# Reading the surface of YtxJ with a minibinder

The covered surface of YtxJ, a bacillithiol system redox-active protein from Bacteroidota, combines a helix bearing exposed hydrophobic side chains with loops rich in serine and histidine, bordered by charged residues. A 64-residue minibinder meets it with helix 1, helix 2 and the loop between them. All structures and binding effects described here are computed, not measured.

Target sequence: MVFDLFKRSASAQDELPEGWKHLSSLDELDAAWQRSEHLPVAFFKHSTRCGISRMVLREFIQQWQQDAPEVELFYLDLLQHRAISQAIAQRSGVVHESPQVVLVQAGQVLHHASHHSISVAELRKALGNA

Starting binder sequence: QSEEERARRFVNNLIRKARFEPVEDLFESPREKESLVRKMTRHFIENGDYDLLRKFVRIIFKHQ

In silico complex, binder last:
């Protein structure tokens, strides 16, 4: 699809909330996992060519901008970084889906959700229960 | 916002998107489509929400 080609440009970073980080290497994944000992981290797996993933991400961003949780968010472009997506699934024990969020605290998965289950409110709820 | 409200909003948004995009472009892969169909079907059956289930199935299997 022509639209998918245009979405692979740097403009995706311009649409992301301030403070979100792009996850682009296995070393960065390792560092993020270790950082979860100090601050909860979340990985958002997004497929830029997938209509459901675009729809869910847009809604998630809107929720985040209204009431951002105290979580460090790592955005993962699934089309560019399949190996990183596989590593998240292996480390977390969470079967890969798209879109998907995985919330990690102190090296342990507190919460994961895919598709319609993804919400900022559920991240906040999971943090409060920990 | 309950899981039921999120599921309803999701199906309604999907109906709107399917008017402008082929169904195959909504999913990353056929495997993701199958996974979502199982998940949503279970959810709607458990909640007795057969009207949303019917709408969802019509979108997914009619190849719009």
């Amino acid at each position: 699809m022509v639209f998918d080609l245009f979405k692979r440009s740097a403009s995706a970073q311009d649409e992301l909330p301030e403070g979100w980080k792009h996850l682009s290497s296995l070393d960065e994944l390792d560092a993020a996992w270790q950082r979860s000992e100090h601050l909860p981290v979340a990985f958002f797996k997004h497929s830029t060519r997938c209509g459901i993933s675009r729809m869910v991400l847009r809604e998630f961003i809107q929720q985040w901008q209204q009431d951002a949780p105290e979580v460090e968010l790592f955005y993962l472009d699934l089309l560019q970084h399949r190996a990183i997506s596989q590593a998240i699934a292996q480390r977390s024990g969470v079967v890969h889906e798209s879109p998907q969020v995985v919330l990690v605290q102190a090296g342990q998965v507190l919460h994961h959700a895919s598709h319609h289950s993804i919400s900022v409110a559920e991240l906040r709820k999971a943090l409060g229960n920990a | 916002q309950s899981e039921e409200e999120r599921a309803r909003r999701f199906v309604n948004n999907l109906i709107r998107k399917a008017r402008f995009e082929p169904v195959e472009d909504l999913f990353e892969s056929p495997r993701e489509k199958e996974s979502l169909v199982r998940k949503m079907t279970r959810h709607f059956i458990e909640n007795g929400d057969y009207d949303l289930l019917r709408k969802f199935v019509r979108i997914i299997f009619k190849h719009q």

Every mutation is in the binder. Each variant is built on and compared with the current lead, initially the starting design, and only a predicted improvement is carried forward.

## The binder's loop and its flanking helices

The first mutation is K39H, at a helix 2 lysine that only grazes the target's E97, S114 and H115. The resulting binder is predicted to bind more loosely than the current lead. Histidine keeps just a marginal contact with E97, and a shorter, mostly neutral side chain probably suits that acidic neighbour less well.

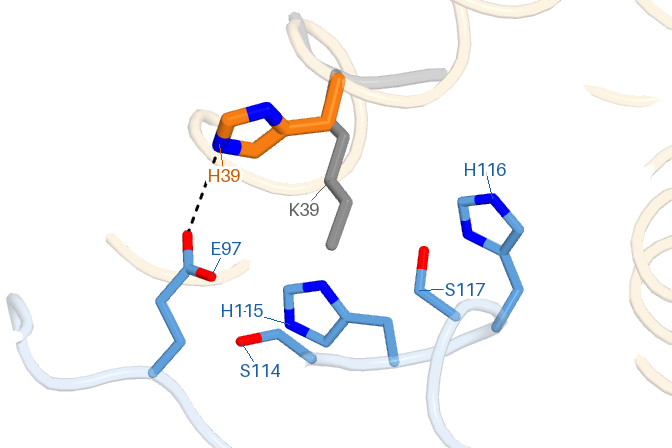
K39H near target E97, S114 and H115, with the old side chain gray, the new one orange and target residues blue. Only one of the repeated predictions is pictured each time, with dashes for its possible hydrogen bonds; some don't hold up in repeat predictions, and the text doesn't count them.

L26F changes a loop leucine that rests against the target's I52 and shares a backbone hydrogen bond with it. The predicted outcome for engagement is essentially no change. Phenylalanine preserves these contacts, while the binder's E28 loses its packing against target S98. The larger ring seems to find nothing extra to grip.

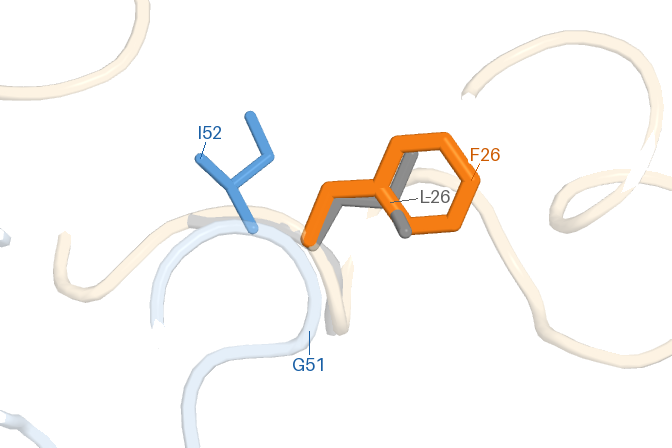
L26F beside target G51 and I52.

R6S, L14Y, D25V and M40Y come together. The original R6 forms a salt bridge with target E122, L14 touches target I52, D25 pairs its backbone with target G51, and M40 lies against target H116. In this model, the set appears to leave the binder far worse at binding. No reliable bound structure emerges, so the loss cannot be traced to any one mutation.

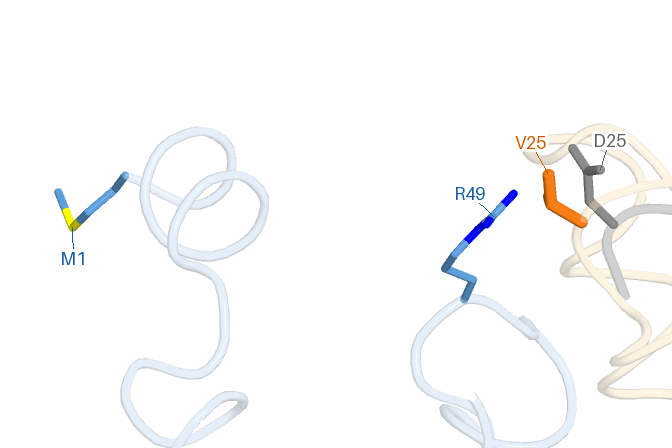
D25V, with target M1 and R49.

The next variant combines R8Q, N13R, E28D and E32D. R8 has no stable partner, N13 touches target M55, E28 reaches target S47, R82 and S98, and E32 meets target E97, S98 and H115. Swap in all four and the binder ends up with about the same predicted affinity. D28 adds contacts with target R49 and C50, while D32 sits near the like charge of target E97. Gains and costs may cancel.

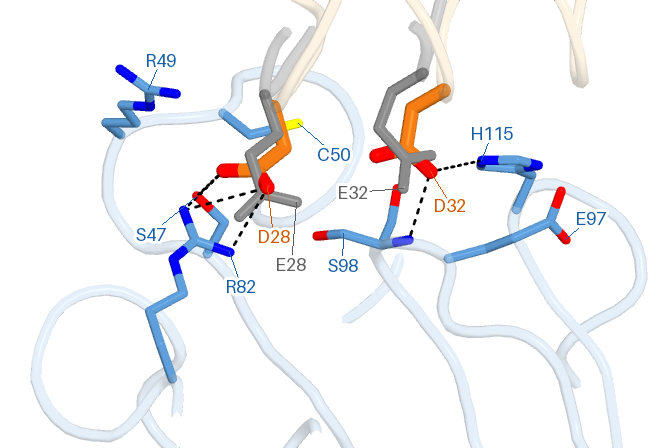
E28D and E32D among target S47, R49, C50, R82, E97, S98 and H115.

E32D is now evaluated alone, shortening the glutamate that hydrogen-bonds to the target's H115 and S98 backbone. The result is a tighter predicted binder, which becomes the current lead. Aspartate retains those bonds despite the nearby negative charge of target E97, and the binder's E28 gains a hydrogen bond to target H96. A shorter side chain may hold the same partners with less loss of freedom.

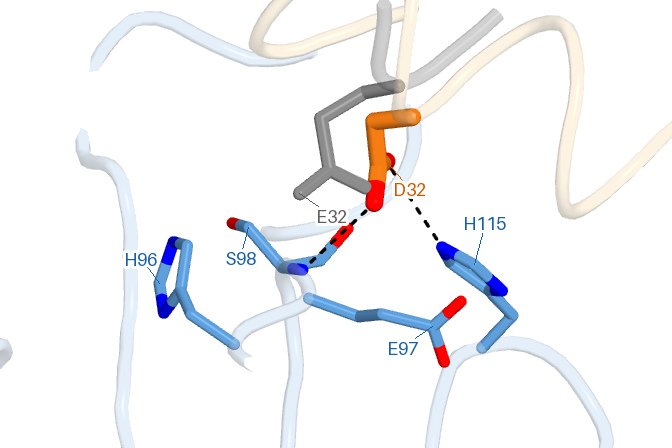
E32D beside target H96, E97, S98 and H115.

V23A trims a loop valine that has no lasting contact with the target. Its computed effect on engagement is negligible. Alanine makes no lasting contact either, and although the binder's E28 exchanges target H96 for S47, C50 and R82, the rearrangement brings no evident benefit.

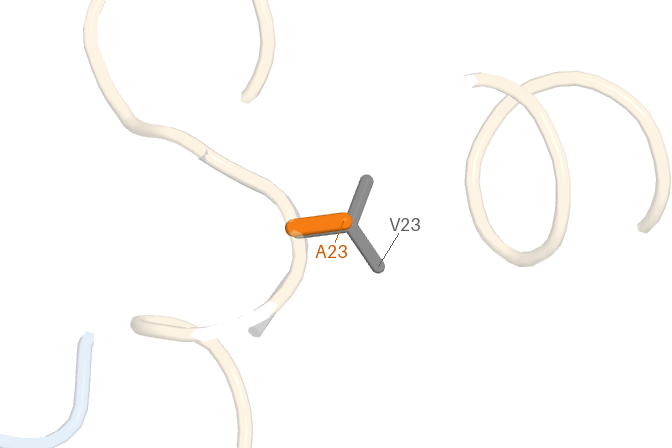
V23A, with no target residue close enough to draw.

E3Q, D25R, E28K and S35G alter residues that hydrogen-bond, respectively, to the target's H116, G51 backbone, H96 and E97. In this model, they appear to leave a much poorer binder, with no dependable placement on the target. Removing three acids and adding two bases may upset the electrostatic match, and glycine may loosen helix 2, but these effects cannot be separated.

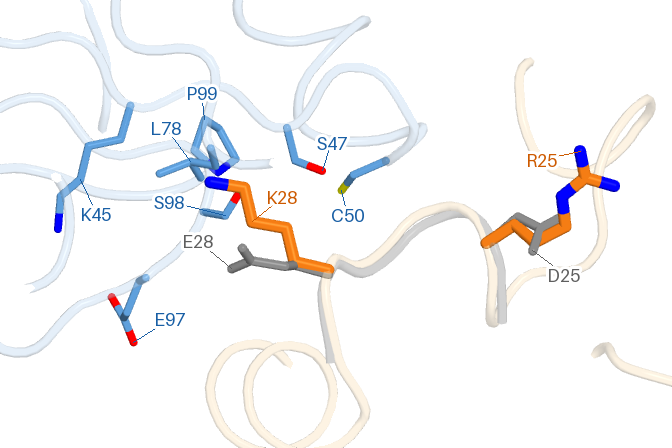
E28K and D25R laid onto the earlier design's pose, with target K45, S47, C50, E97 and S98.

## Around the target's H115 and H116

E3A removes a helix 1 glutamate that hydrogen-bonds to the target's H116. Swap in alanine and the binder is expected to bind much like the current lead. A3 has no persistent target contact, which suggests that the original bond is worth little, as is common where water competes for polar groups.

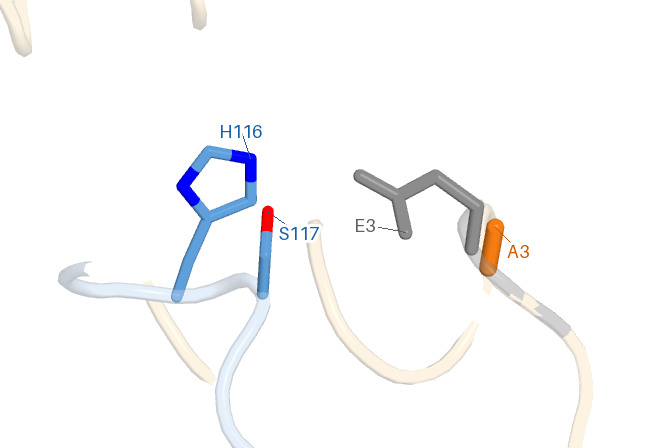
E3A near target H116 and S117.

Under evaluation next are F10Q, D32V, L36M and M40G. F10 lies across the target's I52, M55 and H116, D32 bonds to target S98 and H115, and L36 and M40 cover target H115 and H116, respectively. Predicted binding is far looser, and the complex cannot be modelled with confidence. Losing hydrophobic cover and hydrogen bonds together is a plausible cause, though each mutation's share is unknown.

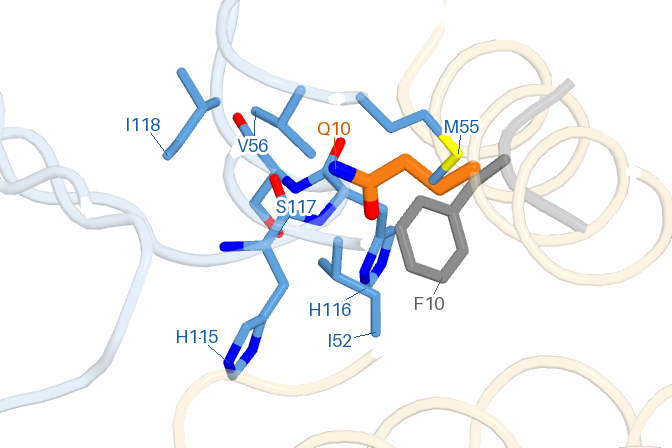
F10Q laid onto the earlier design's pose, with target I52, M55, V56, H115 and H116.

L36F enlarges the helix 2 leucine that leans on the target's H115. The predicted outcome for engagement is a loss. Phenylalanine touches target I52 as well as H115, and the binder's F10 now reaches target V56. These added contacts do not explain the decline, although the rigid ring may fit awkwardly.

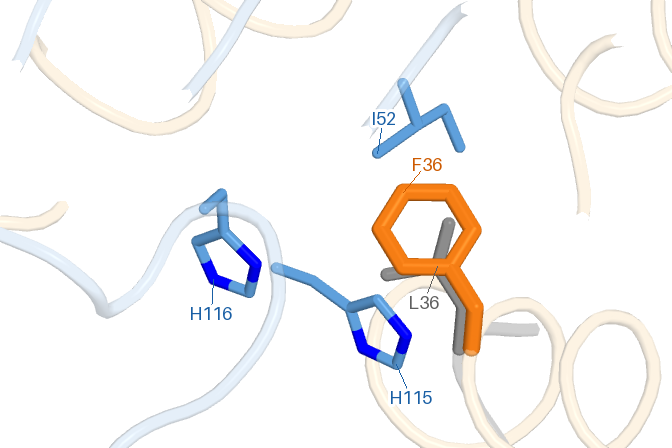
L36F with target I52, H115 and H116.

D32S replaces the aspartate that sits near the target's E97 and bonds to its H115 and S98 backbone. In this model, serine appears to leave the binder worse at binding. It keeps the S98 bond but loses H115, while the binder's K39 leaves its salt bridge with target E97 for target S114 and H116. The lost interactions probably outweigh any relief from charge repulsion.

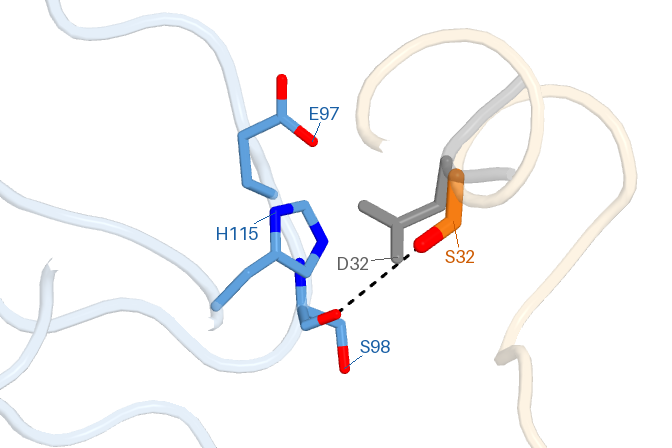
D32S beside target E97, S98 and H115.

## The target's G51–I52 backbone and nearby loops

D25L and K39D change an aspartate whose backbone bonds to the target's G51 and a lysine that, in the current lead, pairs with target E97. Swap in both and the binder ends up weaker in prediction. L25 keeps the backbone bond, but D39 places negative charge beside E97. That repulsion is the likelier cost, even though the binder's E28 gains a salt bridge to target R82.

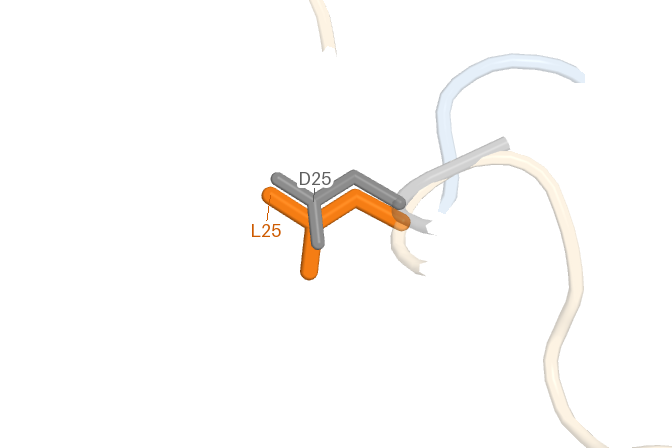
D25L, with no target residue within drawing range.

The mutation now evaluated is L26I, at the leucine that meets target I52 through both side chain and backbone. The resulting binder is computed to bind more loosely. Isoleucine keeps these contacts and adds a backbone bond to target G51, but the binder's E3 loses its bond to target H116 and its R6 no longer packs against target E122. Branching near the backbone may shift how the whole binder sits.

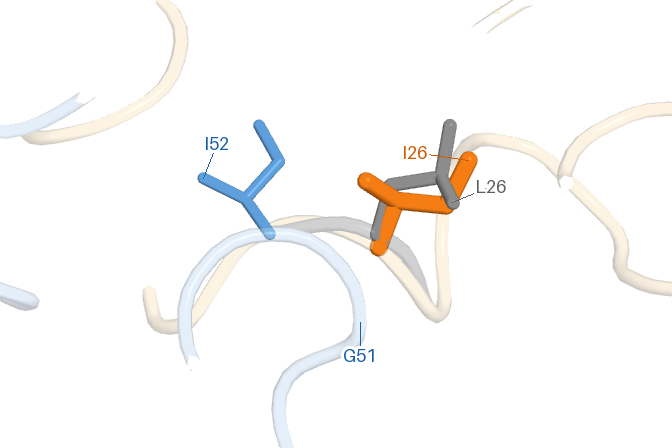
L26I beside target G51 and I52, with the old binder laid onto the new pose.

E28D and H43I change a loop glutamate that contacts the target's H96 and S98 and a helix 2 histidine with no regular partner. The predicted outcome for engagement is an improvement, and both enter the current lead. D28 hydrogen-bonds to target S47 and nestles against C50 and S98, while I43 and the binder's K39 now touch target H116. The binder's F10 also reaches target V56. A snugger loop, fuller cover of H116 or both could be responsible.

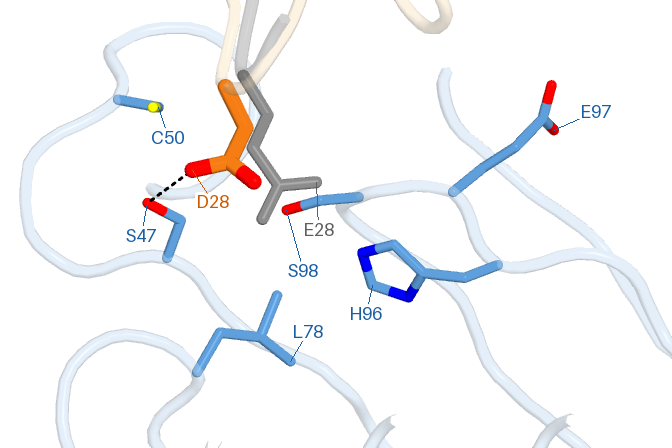
E28D among target S47, C50, H96 and S98.

## Along the target helix bearing R54 and M55

E21A, D25M, R31V and L36N arrive together. E21 forms a salt bridge with target R54, D25 bonds to the target's G51 backbone, R31 brushes target V95, H96 and E97, and L36 rests on target H115. In this model, the combination appears to leave the binder far worse at binding. M25 and N36 keep their partners, but A21 and V31 have none, and the binder's R6 and K17 lose packing. The missing salt bridge and the polar side chain at position 36 may both contribute.

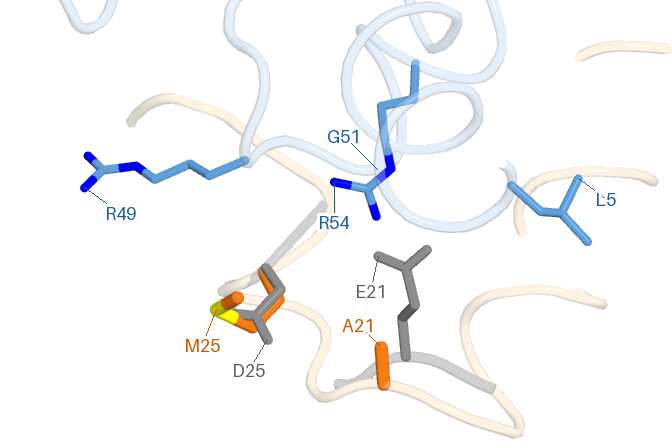
D25M and E21A with target L5, R49, G51 and R54.

K17L replaces a helix 1 lysine that lies against the target's G51 and M55, close to its positive R54 and R58. Swap in leucine and the binder ends up stronger in prediction, becoming the current lead. L17 keeps the packing without the charge, so relief of repulsion is the likely reason.

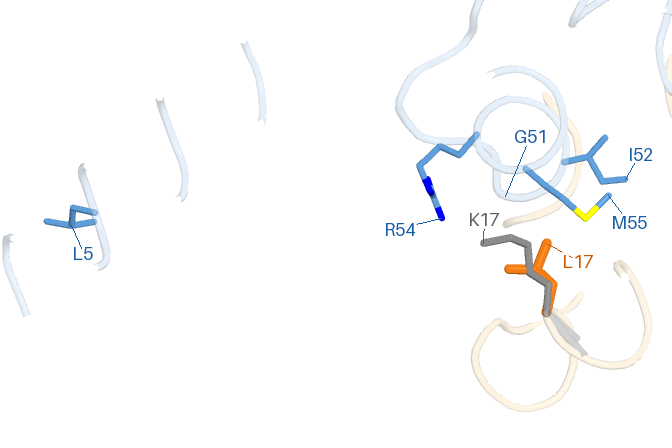
K17L beside target G51, I52, R54 and M55.

N13L, D25L, V37T and I60A are evaluated as a set. N13 touches target M55 and D25 bonds to the target's G51 backbone, whereas V37 and I60 have no consistent target contact. The resulting binder is predicted to bind more tightly, and all four mutations are kept. L13 spans target M55 and E59, L25 preserves the backbone bond, and the binder's D28 gains a hydrogen bond to target S98. Leucine plausibly suits the nonpolar M55 better than asparagine does, but no variant isolates that effect.

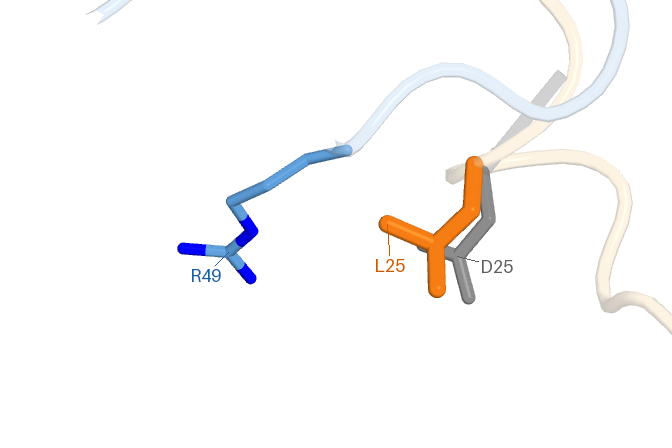
D25L near target R49.

## The assembled interface

The best design carries N13L, K17L, D25L, E28D, E32D, V37T, H43I and I60A. It is predicted to bind far better than the starting design, and its interface is modelled with confidence.

Final binder sequence: QSEEERARRFVNLLIRLARFEPVELLFDSPRDKESLTRKMTRIFIENGDYDLLRKFVRIAFKHQ

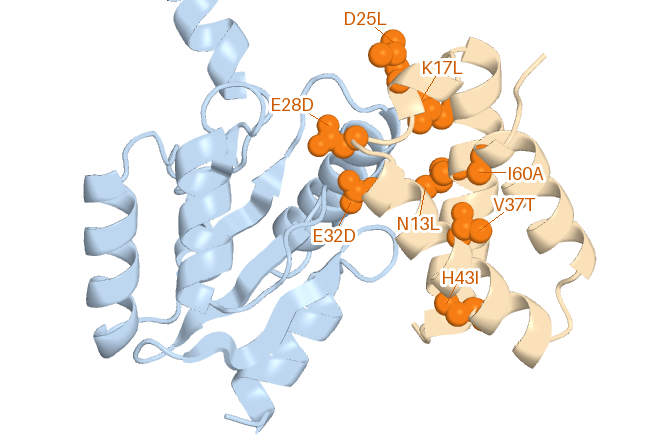
The final complex, with the target pale blue, the binder pale orange and side chains that differ from the start as orange spheres.

The predictions favor a hydrophobic face over the target's I52, M55 and V56, supplied by the binder's F10, L13, L14, L17 and F27. Around it, binder R6, R9 and E21 meet opposite charges on target E122, E59 and R54. Binder positions 25 and 26 hold the target's G51 and I52 through backbone bonds, with leucine or phenylalanine preferred to isoleucine at 26.

Against the target's loops, the predictions favor short acids: aspartate at binder position 32 for target S98 and H115 and, less certainly, at 28 for target S47 and S98. The binder's aliphatic L36, M40 and I43 cover the target's H115 and H116, while its K39 complements target E97. Binder positions 3 and 23 tolerate alanine.

The predictions argue against lysine at binder position 17, phenylalanine at 36, serine at 32 and loss of the positive charge at 39. The largest computed losses come from changing the chemical character of several contact residues at once.